Mutating an antibody Fv against acyl carrier protein

The target was acyl carrier protein from Alphaproteobacteria.

Target sequence: MTLEEKVFAAFQETFDLAEGTDRGTLVYREFPDWNSIGHMTLVAALETHFDAMLEANDILAMSSFQKAVEIMAKYDVH

Starting Fv, numbered sequentially along each chain: VH: QVQLVQSGAEVKKPGASVKVSCKAFGYTSTTRAIHWVRQAPGQGLEWVGWISPVTGLTRYAQKFQGRVTMTRDTSISTAYMELSRLRSDDTAVYYCARGLGAGPLGFDSWGQGTMVTVSS VL: DIQMTQSPSSVSASVGDRVTIACQASQYISIFLNWYQQRPGKAPQLLIYAISNLHSGVPSRFSGSGSGTDFTLTINSLQPEDFATYYCQQWSGGSWTFGGGTKLEIK

Backbone model:
Amino acid sequence: MTLEEKVFAAFQETFDLAEGTDRGTLVYREFPDWNSIGHMTLVAALETHFDAMLEANDILAMSSFQKAVEIMAKYDVH
Amino acid sequence: QVQLVQSGAEVKKPGASVKVSCKAFGYTSTTRAIHWVRQAPGQGLEWVGWISPVTGLTRYAQKFQGRVTMTRDTSISTAYMELSRLRSDDTAVYYCARGLGAGPLGFDSWGQGTMVTVSS
Amino acid sequence: DIQMTQSPSSVSASVGDRVTIACQASQYISIFLNWYQQRPGKAPQLLIYAISNLHSGVPSRFSGSGSGTDFTLTINSLQPEDFATYYCQQWSGGSWTFGGGTKLEIK
């Protein structure tokens, strides 16, 4: 399972996304329900899937799907 | 709208295994995690673990690591929990549950529970 | 491991009373603190999620508050149907932990 696929699975579970969702639309405060509660729910899903605890700066910087993939690369331990 | 229906009660001897099923009806189950929670008679709630329906990833409470296996069959919207090497203190009602979104906002849908009795 | 300590373990109160149930985490937790009601012989039901948000259909006499390690569930104007056991629940580190429960008995 690729890094991008793993990150997208967390988004799917958090926001109930269809498999074909345009990932470019996943932007904090622009995508429906990606507000502060949705954000912390997404962080919890990511921490669960990656078996990690995210650093505060990473949580604050996670503003889009693309940014989430970039941030989560350092947590993708094999 | 979501209804979770579990398999029936089980009576087992120490050392055996039990497999409990949880079938979802209603809104799609393809994106929501399934949690398993147990409750011994007269006792509190204890989280056993969860499975992601999207990835099949599992996480188990440390207490159950090595004895529990969670699986799912997305084609029939069904999740399974198997607990092996049963002992008398595994006697409990086993619930499946679903959370809002990815699950950390609590479990808003619960199965009816499956009583598992382990006795000699 | 994060432990959740609920207090009191049981409480008796009269209809119309205000009841407060406490839940304390062994270390700092995020906003994922939830409360459940379990009536005898039934599955638990979600009452409050993310500290203070009422789940759909929950009467307004229920409220939640707290932060950090200390959280409370409050029932204003206790009703006969509120006889139940109440559990807090938290998430951290990819796992979920329940408090030990508080049994509410109506005098």

Every structure and effect on binding described here is a prediction model's best guess, plausible but never measured.

The first candidate, H:A102L, was predicted to bind better than the start. (H: and L: mark the antibody's heavy and light chains, and target residues have no prefix.) In CDR-H3, the alanine had touched E13 and A45 and made a backbone-to-backbone hydrogen bond with E13. Leucine gave up that bond but kept A45 and reached T48, suggesting that a larger nonpolar side chain covered this helical surface more fully. Elsewhere, H:T28 met D16 and H:R32 formed a salt bridge with it. The mutation was carried forward.

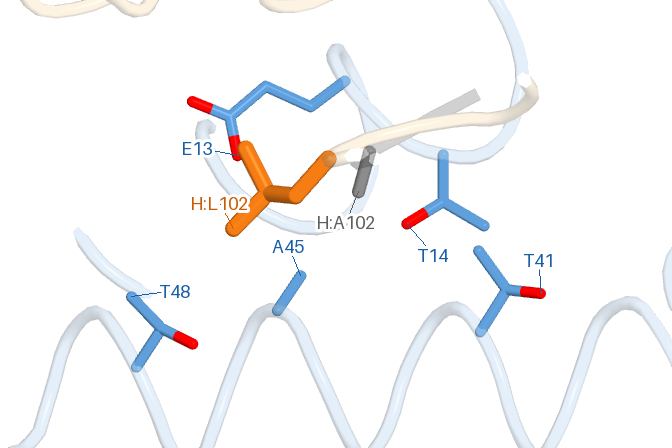
H:A102L is shown with target E13, T41, A45 and T48, with the old side chain gray, the new one orange and the target residues blue. Here and below, any dashes link polar atoms that lie close in one sampled model; the text goes by what most predictions agree on, which may be fewer bonds.

Next, H:T31Y in CDR-H1 brought a predicted loss against the best design so far. Threonine had rested against D16 and hydrogen-bonded to it, whereas the model could not place the tyrosine variant with confidence. Both side chains carry a hydroxyl, but tyrosine holds it much farther from the backbone, perhaps too far for the same bond. Threonine stayed.

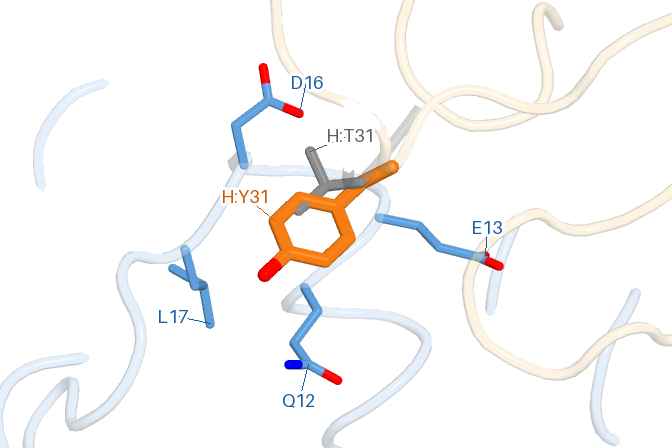
H:T31Y is shown near target Q12, E13, D16 and L17.

With H:L100G, L:I29V and L:S95R together, the antibody was more likely to bind, by the model. H:L100 in CDR-H3 had only grazed T14 and T41, and glycine made no lasting contact. Neither light-chain position, in CDR-L1 and CDR-L3 respectively, engaged the target steadily before or after. The contacts therefore did not explain the gain, and no single mutation could be credited. All three were kept.

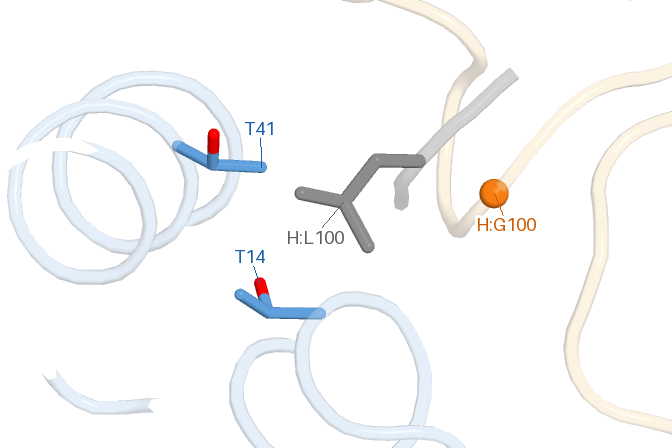
H:L100G is shown beside target T14 and T41.

Combining H:T31G, H:S52G and L:F32V was predicted to destabilize the complex greatly. H:T31 had touched Q12 and hydrogen-bonded to D16, H:S52 in CDR-H2 had hydrogen-bonded to E13, and L:F32 in CDR-L1 had lain against M40 and A44. No reliable arrangement emerged for the variant. The glycines removed hydroxyls that suited acidic partners, and valine offered less nonpolar surface than phenylalanine, so any of the changes could have contributed. The candidate was dropped.

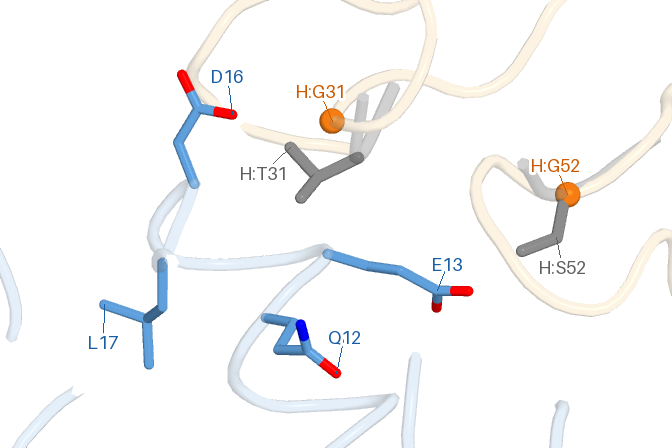
H:T31G and H:S52G are overlaid on the earlier design's pose near target Q12, E13 and D16.

The candidate carrying H:R32K, H:W50Y and L:F32W was predicted to bind worse and was set aside. In CDR-H1, lysine still touched D16 but lacked arginine's salt bridge. In CDR-H2, tyrosine only brushed T48, where the larger tryptophan had rested. The new light-chain tryptophan kept M40 but lost A44. H:T31 also stopped packing against D16, and H:G101 lost its backbone hydrogen bond with E13. Swaps that preserved charge or aromatic character had still thinned the interface.

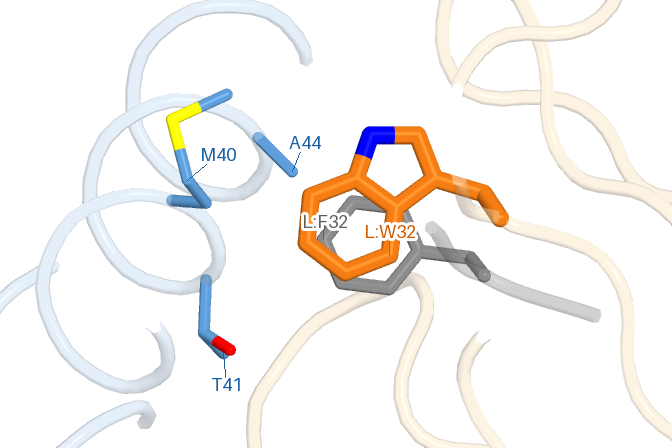
L:F32W is shown with target M40, T41 and A44.

L:G94H, in CDR-L3, made binding less likely, by the model. Glycine had hardly reached T48, while histidine lay against E47 and T48 and hydrogen-bonded to the latter. Elsewhere, H:Y27 gained a hydrogen bond to D16 and H:L102 lost contact with E13. The added contacts did not account for the loss; possibly the loop needed glycine's small size or backbone freedom. Glycine was retained.

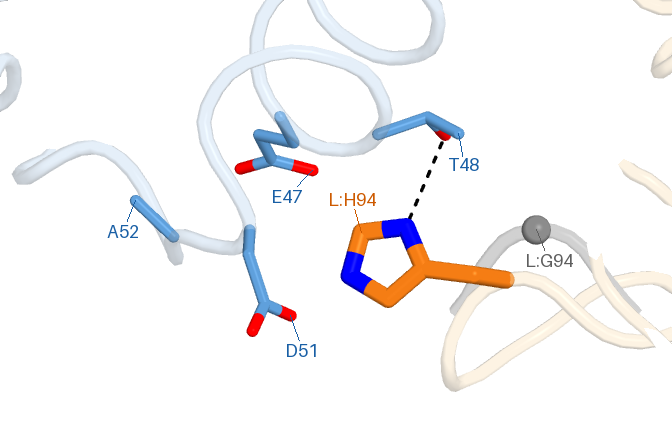
L:G94H is shown near target E47, T48, D51 and A52.

A large predicted loss followed from H:T55P, H:L105F and L:F32Y. H:T55 in CDR-H2 had contacted M1 and H49, H:L105 in CDR-H3 had skimmed I37 and T41, and L:F32 had covered M40 and A44. The variant's placement was too uncertain to read new contacts. Proline restricts the backbone, phenylalanine adds bulk and tyrosine adds a polar group, but their effects could not be separated. None was kept.

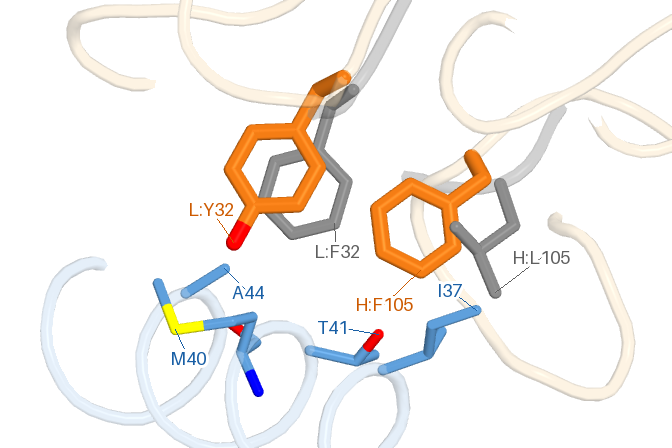
L:F32Y and H:L105F are laid onto the earlier design's pose beside target I37, M40, T41 and A44.

The set H:T31R, H:W50H and H:L105R was predicted to bind far worse and was discarded. It replaced the threonine at Q12 and D16, shrank the ring against T48, and put a charge where leucine had lightly met I37 and T41. The model found no convincing way to dock it. Arginine near the acidic D16 might look attractive, but complementary charge was not enough in this combination.

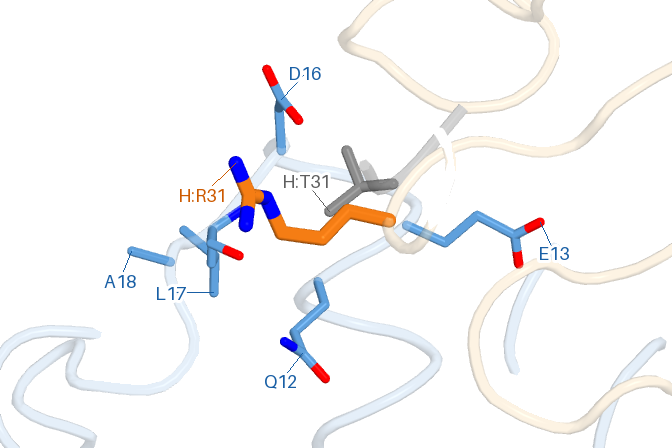
H:T31R is shown with target Q12, E13, D16 and L17.

Together, H:R32Q, H:V54I and H:L102D left the antibody much less likely to bind, by the model, and were not adopted. Glutamine removed the charge behind the D16 salt bridge, and isoleucine enlarged a CDR-H2 valine nestled against A9, Q12 and E13. Aspartate put a negative charge where leucine had touched E13, A45 and T48. Repulsion from E13 was one plausible cause, although there was no dependable structure to support it.

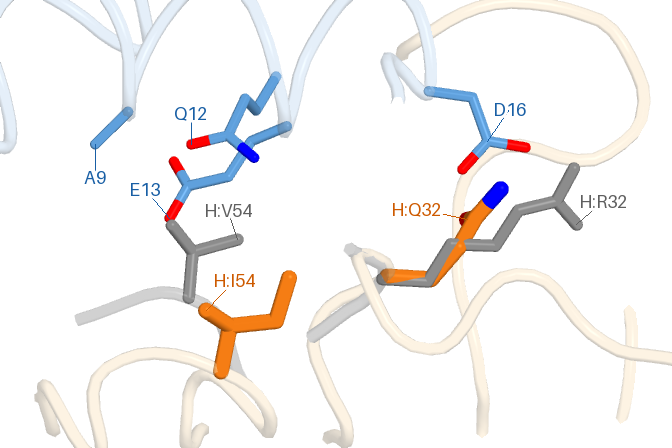
H:V54I and H:R32Q are superimposed on the earlier design's pose near target A9, Q12, E13 and D16.

The combination of H:G101A, H:P104S and L:W91Y was predicted to stabilize the complex. In CDR-L3, tryptophan had simply leaned on A44. Tyrosine kept that contact and added hydrogen bonds to E47 and the A44 backbone. In CDR-H3, H:A101 lost glycine's backbone bond with E13 and only grazed T41, while H:S104 gave up proline's contact with T41.

The antibody also shifted on the target. H:W50 reached H49, H:L57 reached M1, and H:R59 hydrogen-bonded to the H49 backbone. At D16, the H:R32 salt bridge and the packing of H:T31 disappeared, and H:L102 left E13, now lying against F15, D33 and T41. The gain belonged to the mutations as a group, and this candidate became the best design so far.

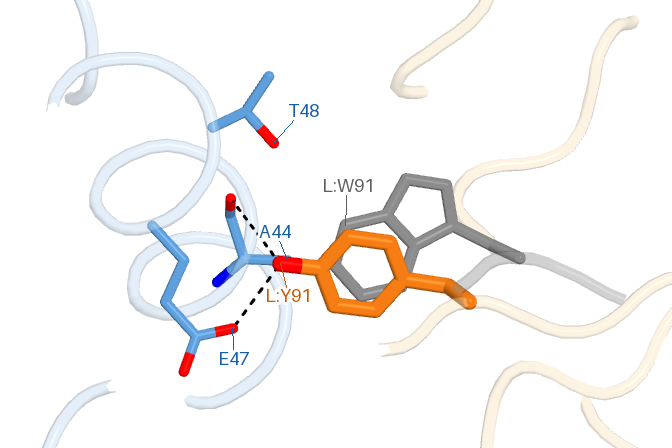
L:W91Y is shown with target A44, E47 and T48.

On that new background, L:Y91D alone caused a large predicted loss, and the model could not settle on a binding position. Aspartate lacked the ring that had covered A44 and was probably too short to reproduce tyrosine's hydrogen bonds. It would also have brought a negative charge toward E47. Tyrosine stayed.

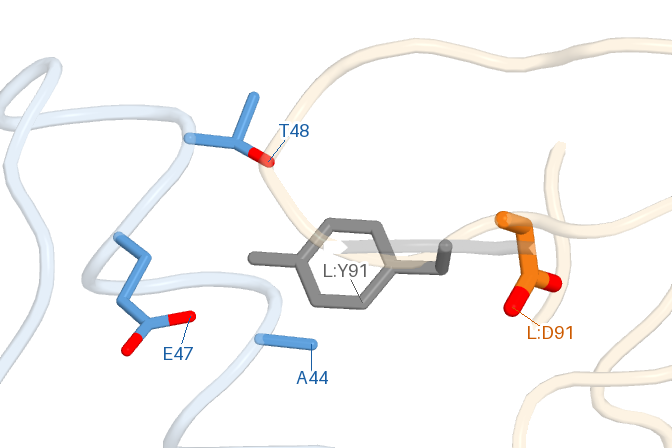
L:Y91D is shown beside target A44, E47 and T48.

The next candidate joined H:R59K, H:L102I and L:Y91M, and it was predicted to bind much worse. In CDR-H2, lysine touched T48 and formed a salt bridge with D51, but lost arginine's hydrogen bonds to the T48 and H49 backbone. Isoleucine kept F15 and D33, traded T41 for G38, and made a backbone bond with T14. Methionine retained A44 without tyrosine's hydrogen bonds. Contacts of H:W50 with H49, H:L57 with M1 and H:G103 with T41 also vanished, although H:L105 gained T41 and L:F32 gained A44. The new interactions apparently did not repay the lost ones, and the candidate was dropped.

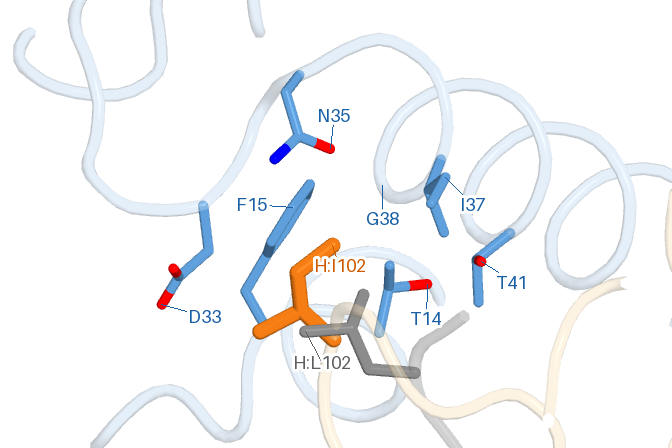
H:L102I is shown among target T14, F15, D33, G38 and T41.

H:G100L, H:L102A and L:Y91W restored three starting residues and were predicted to destabilize the complex severely. H:L100 only brushed E13, much as glycine had brushed T41. H:A102 lost leucine's contacts with F15, D33 and T41 and scarcely reached E13. Tryptophan covered A44 and E47 and hydrogen-bonded to T48, in place of tyrosine's bonds. H:L57 left M1, and H:R59 lost its bond to H49. The result fit the earlier preference for leucine over alanine at H:102, without isolating it. The reversions were not kept.

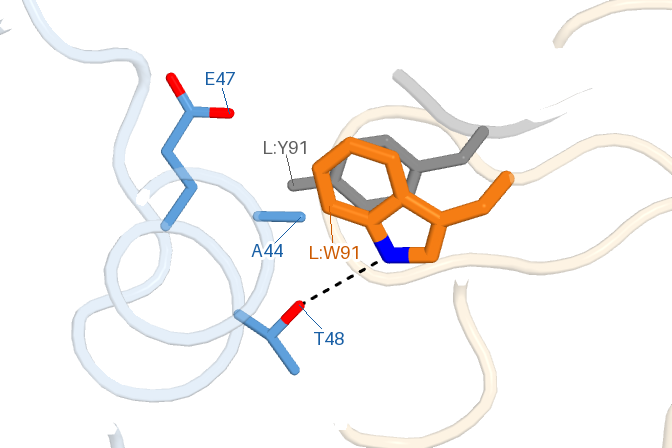
L:Y91W is shown with target A44, E47 and T48.

Changing CDR-H2 through H:W50H, H:T55F and H:L57V produced a steep predicted loss. Histidine held T48 but not H49. Valine only skimmed T48 and H49, where leucine had lain against M1, K6 and H49, while phenylalanine kept M1 and added A9. H:R59 exchanged its hydrogen bonds to the target backbone for a D51 salt bridge, H:P53 met E13, and H:L102 lost T41. The smaller side chains may have loosened the fit around H49. The loop was left as it had been.

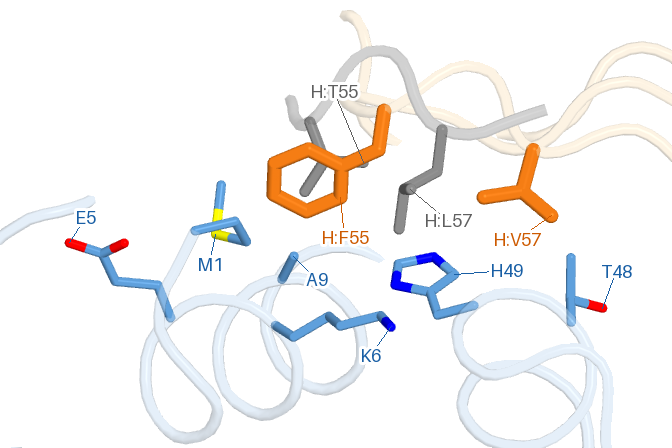
H:T55F and H:L57V are shown near target M1, K6, A9, T48 and H49.

With L:G94L, binding was far less likely, by the model. Leucine pressed against E47 and D51, whereas glycine had only grazed E47 and T48. In CDR-H3, H:L102 and H:G103 lost their interactions with T41, and H:L105 moved from A44 to T41 as L:F32 picked up A44. Both histidine and leucine had thus added local contacts while disturbing CDR-H3, suggesting that bulk here altered how the antibody sat. Glycine remained.

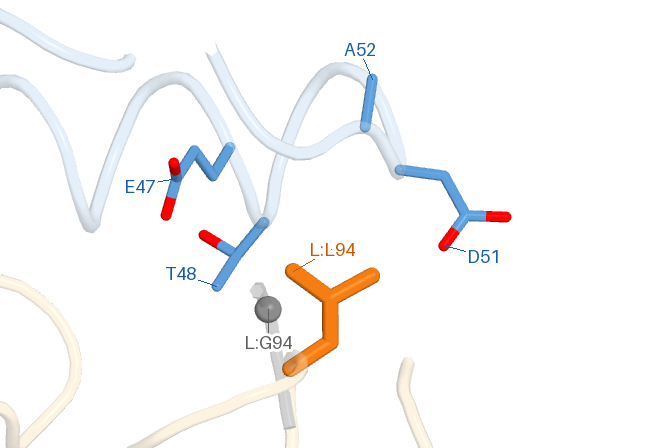
L:G94L is shown with target E47, T48, D51 and A52.

L:R95Y was predicted to bind far worse than the best design so far. This CDR-L3 arginine had made no steady contact when first introduced, but by now it formed a salt bridge with D51. Tyrosine offered a hydrogen bond to the same residue. Since no other contact changed, the loss of charge pairing was the likeliest explanation, and arginine was kept.

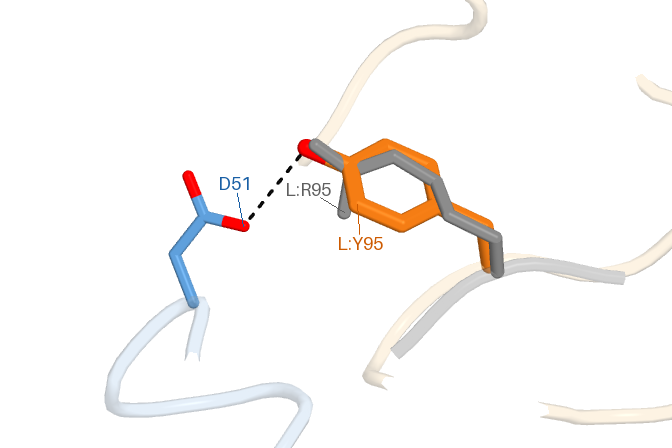
L:R95Y is shown beside target D51.

The best design overall carried H:L100G, H:G101A, H:A102L, H:P104S, L:I29V, L:W91Y and L:S95R. It was predicted to bind far better than the start, with moderate confidence in its modelled interface.

Final sequence: VH: QVQLVQSGAEVKKPGASVKVSCKAFGYTSTTRAIHWVRQAPGQGLEWVGWISPVTGLTRYAQKFQGRVTMTRDTSISTAYMELSRLRSDDTAVYYCARGGALGSLGFDSWGQGTMVTVSS VL: DIQMTQSPSSVSASVGDRVTIACQASQYVSIFLNWYQQRPGKAPQLLIYAISNLHSGVPSRFSGSGSGTDFTLTINSLQPEDFATYYCQQYSGGRWTFGGGTKLEIK

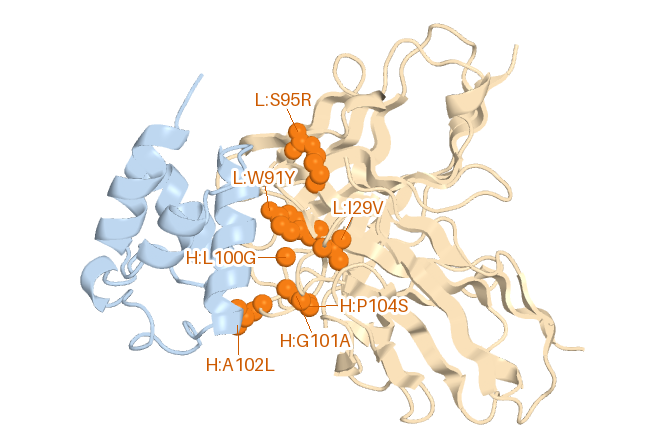
The whole final complex is shown with the target pale blue, the antibody pale orange and the side chains that differ from the start as orange spheres.

Against this target, the predictions favored nonpolar contact along the helical surface from M40 to H49, together with polar partners for the acidic residues. Single mutations gave the clearest evidence: tyrosine at L:91 for A44 and E47, positively charged arginine at L:95 for D51, and, as tested before the antibody shifted, a small hydroxyl-bearing threonine at H:31 for D16 and leucine at H:102, which ended against F15, D33 and T41. Grouped mutations gave weaker support for aromatic H:W50 over T48 and H49, nonpolar H:L57 against M1 and H49, H:R59 bonded to the target backbone, and L:F32 against M40.

The predictions disfavored bulky residues in place of L:G94 or H:T31, an acidic side chain near E47, and loss of the positive charge at L:95. They also argued against adding local contacts at the expense of the existing fit around T41 and H49.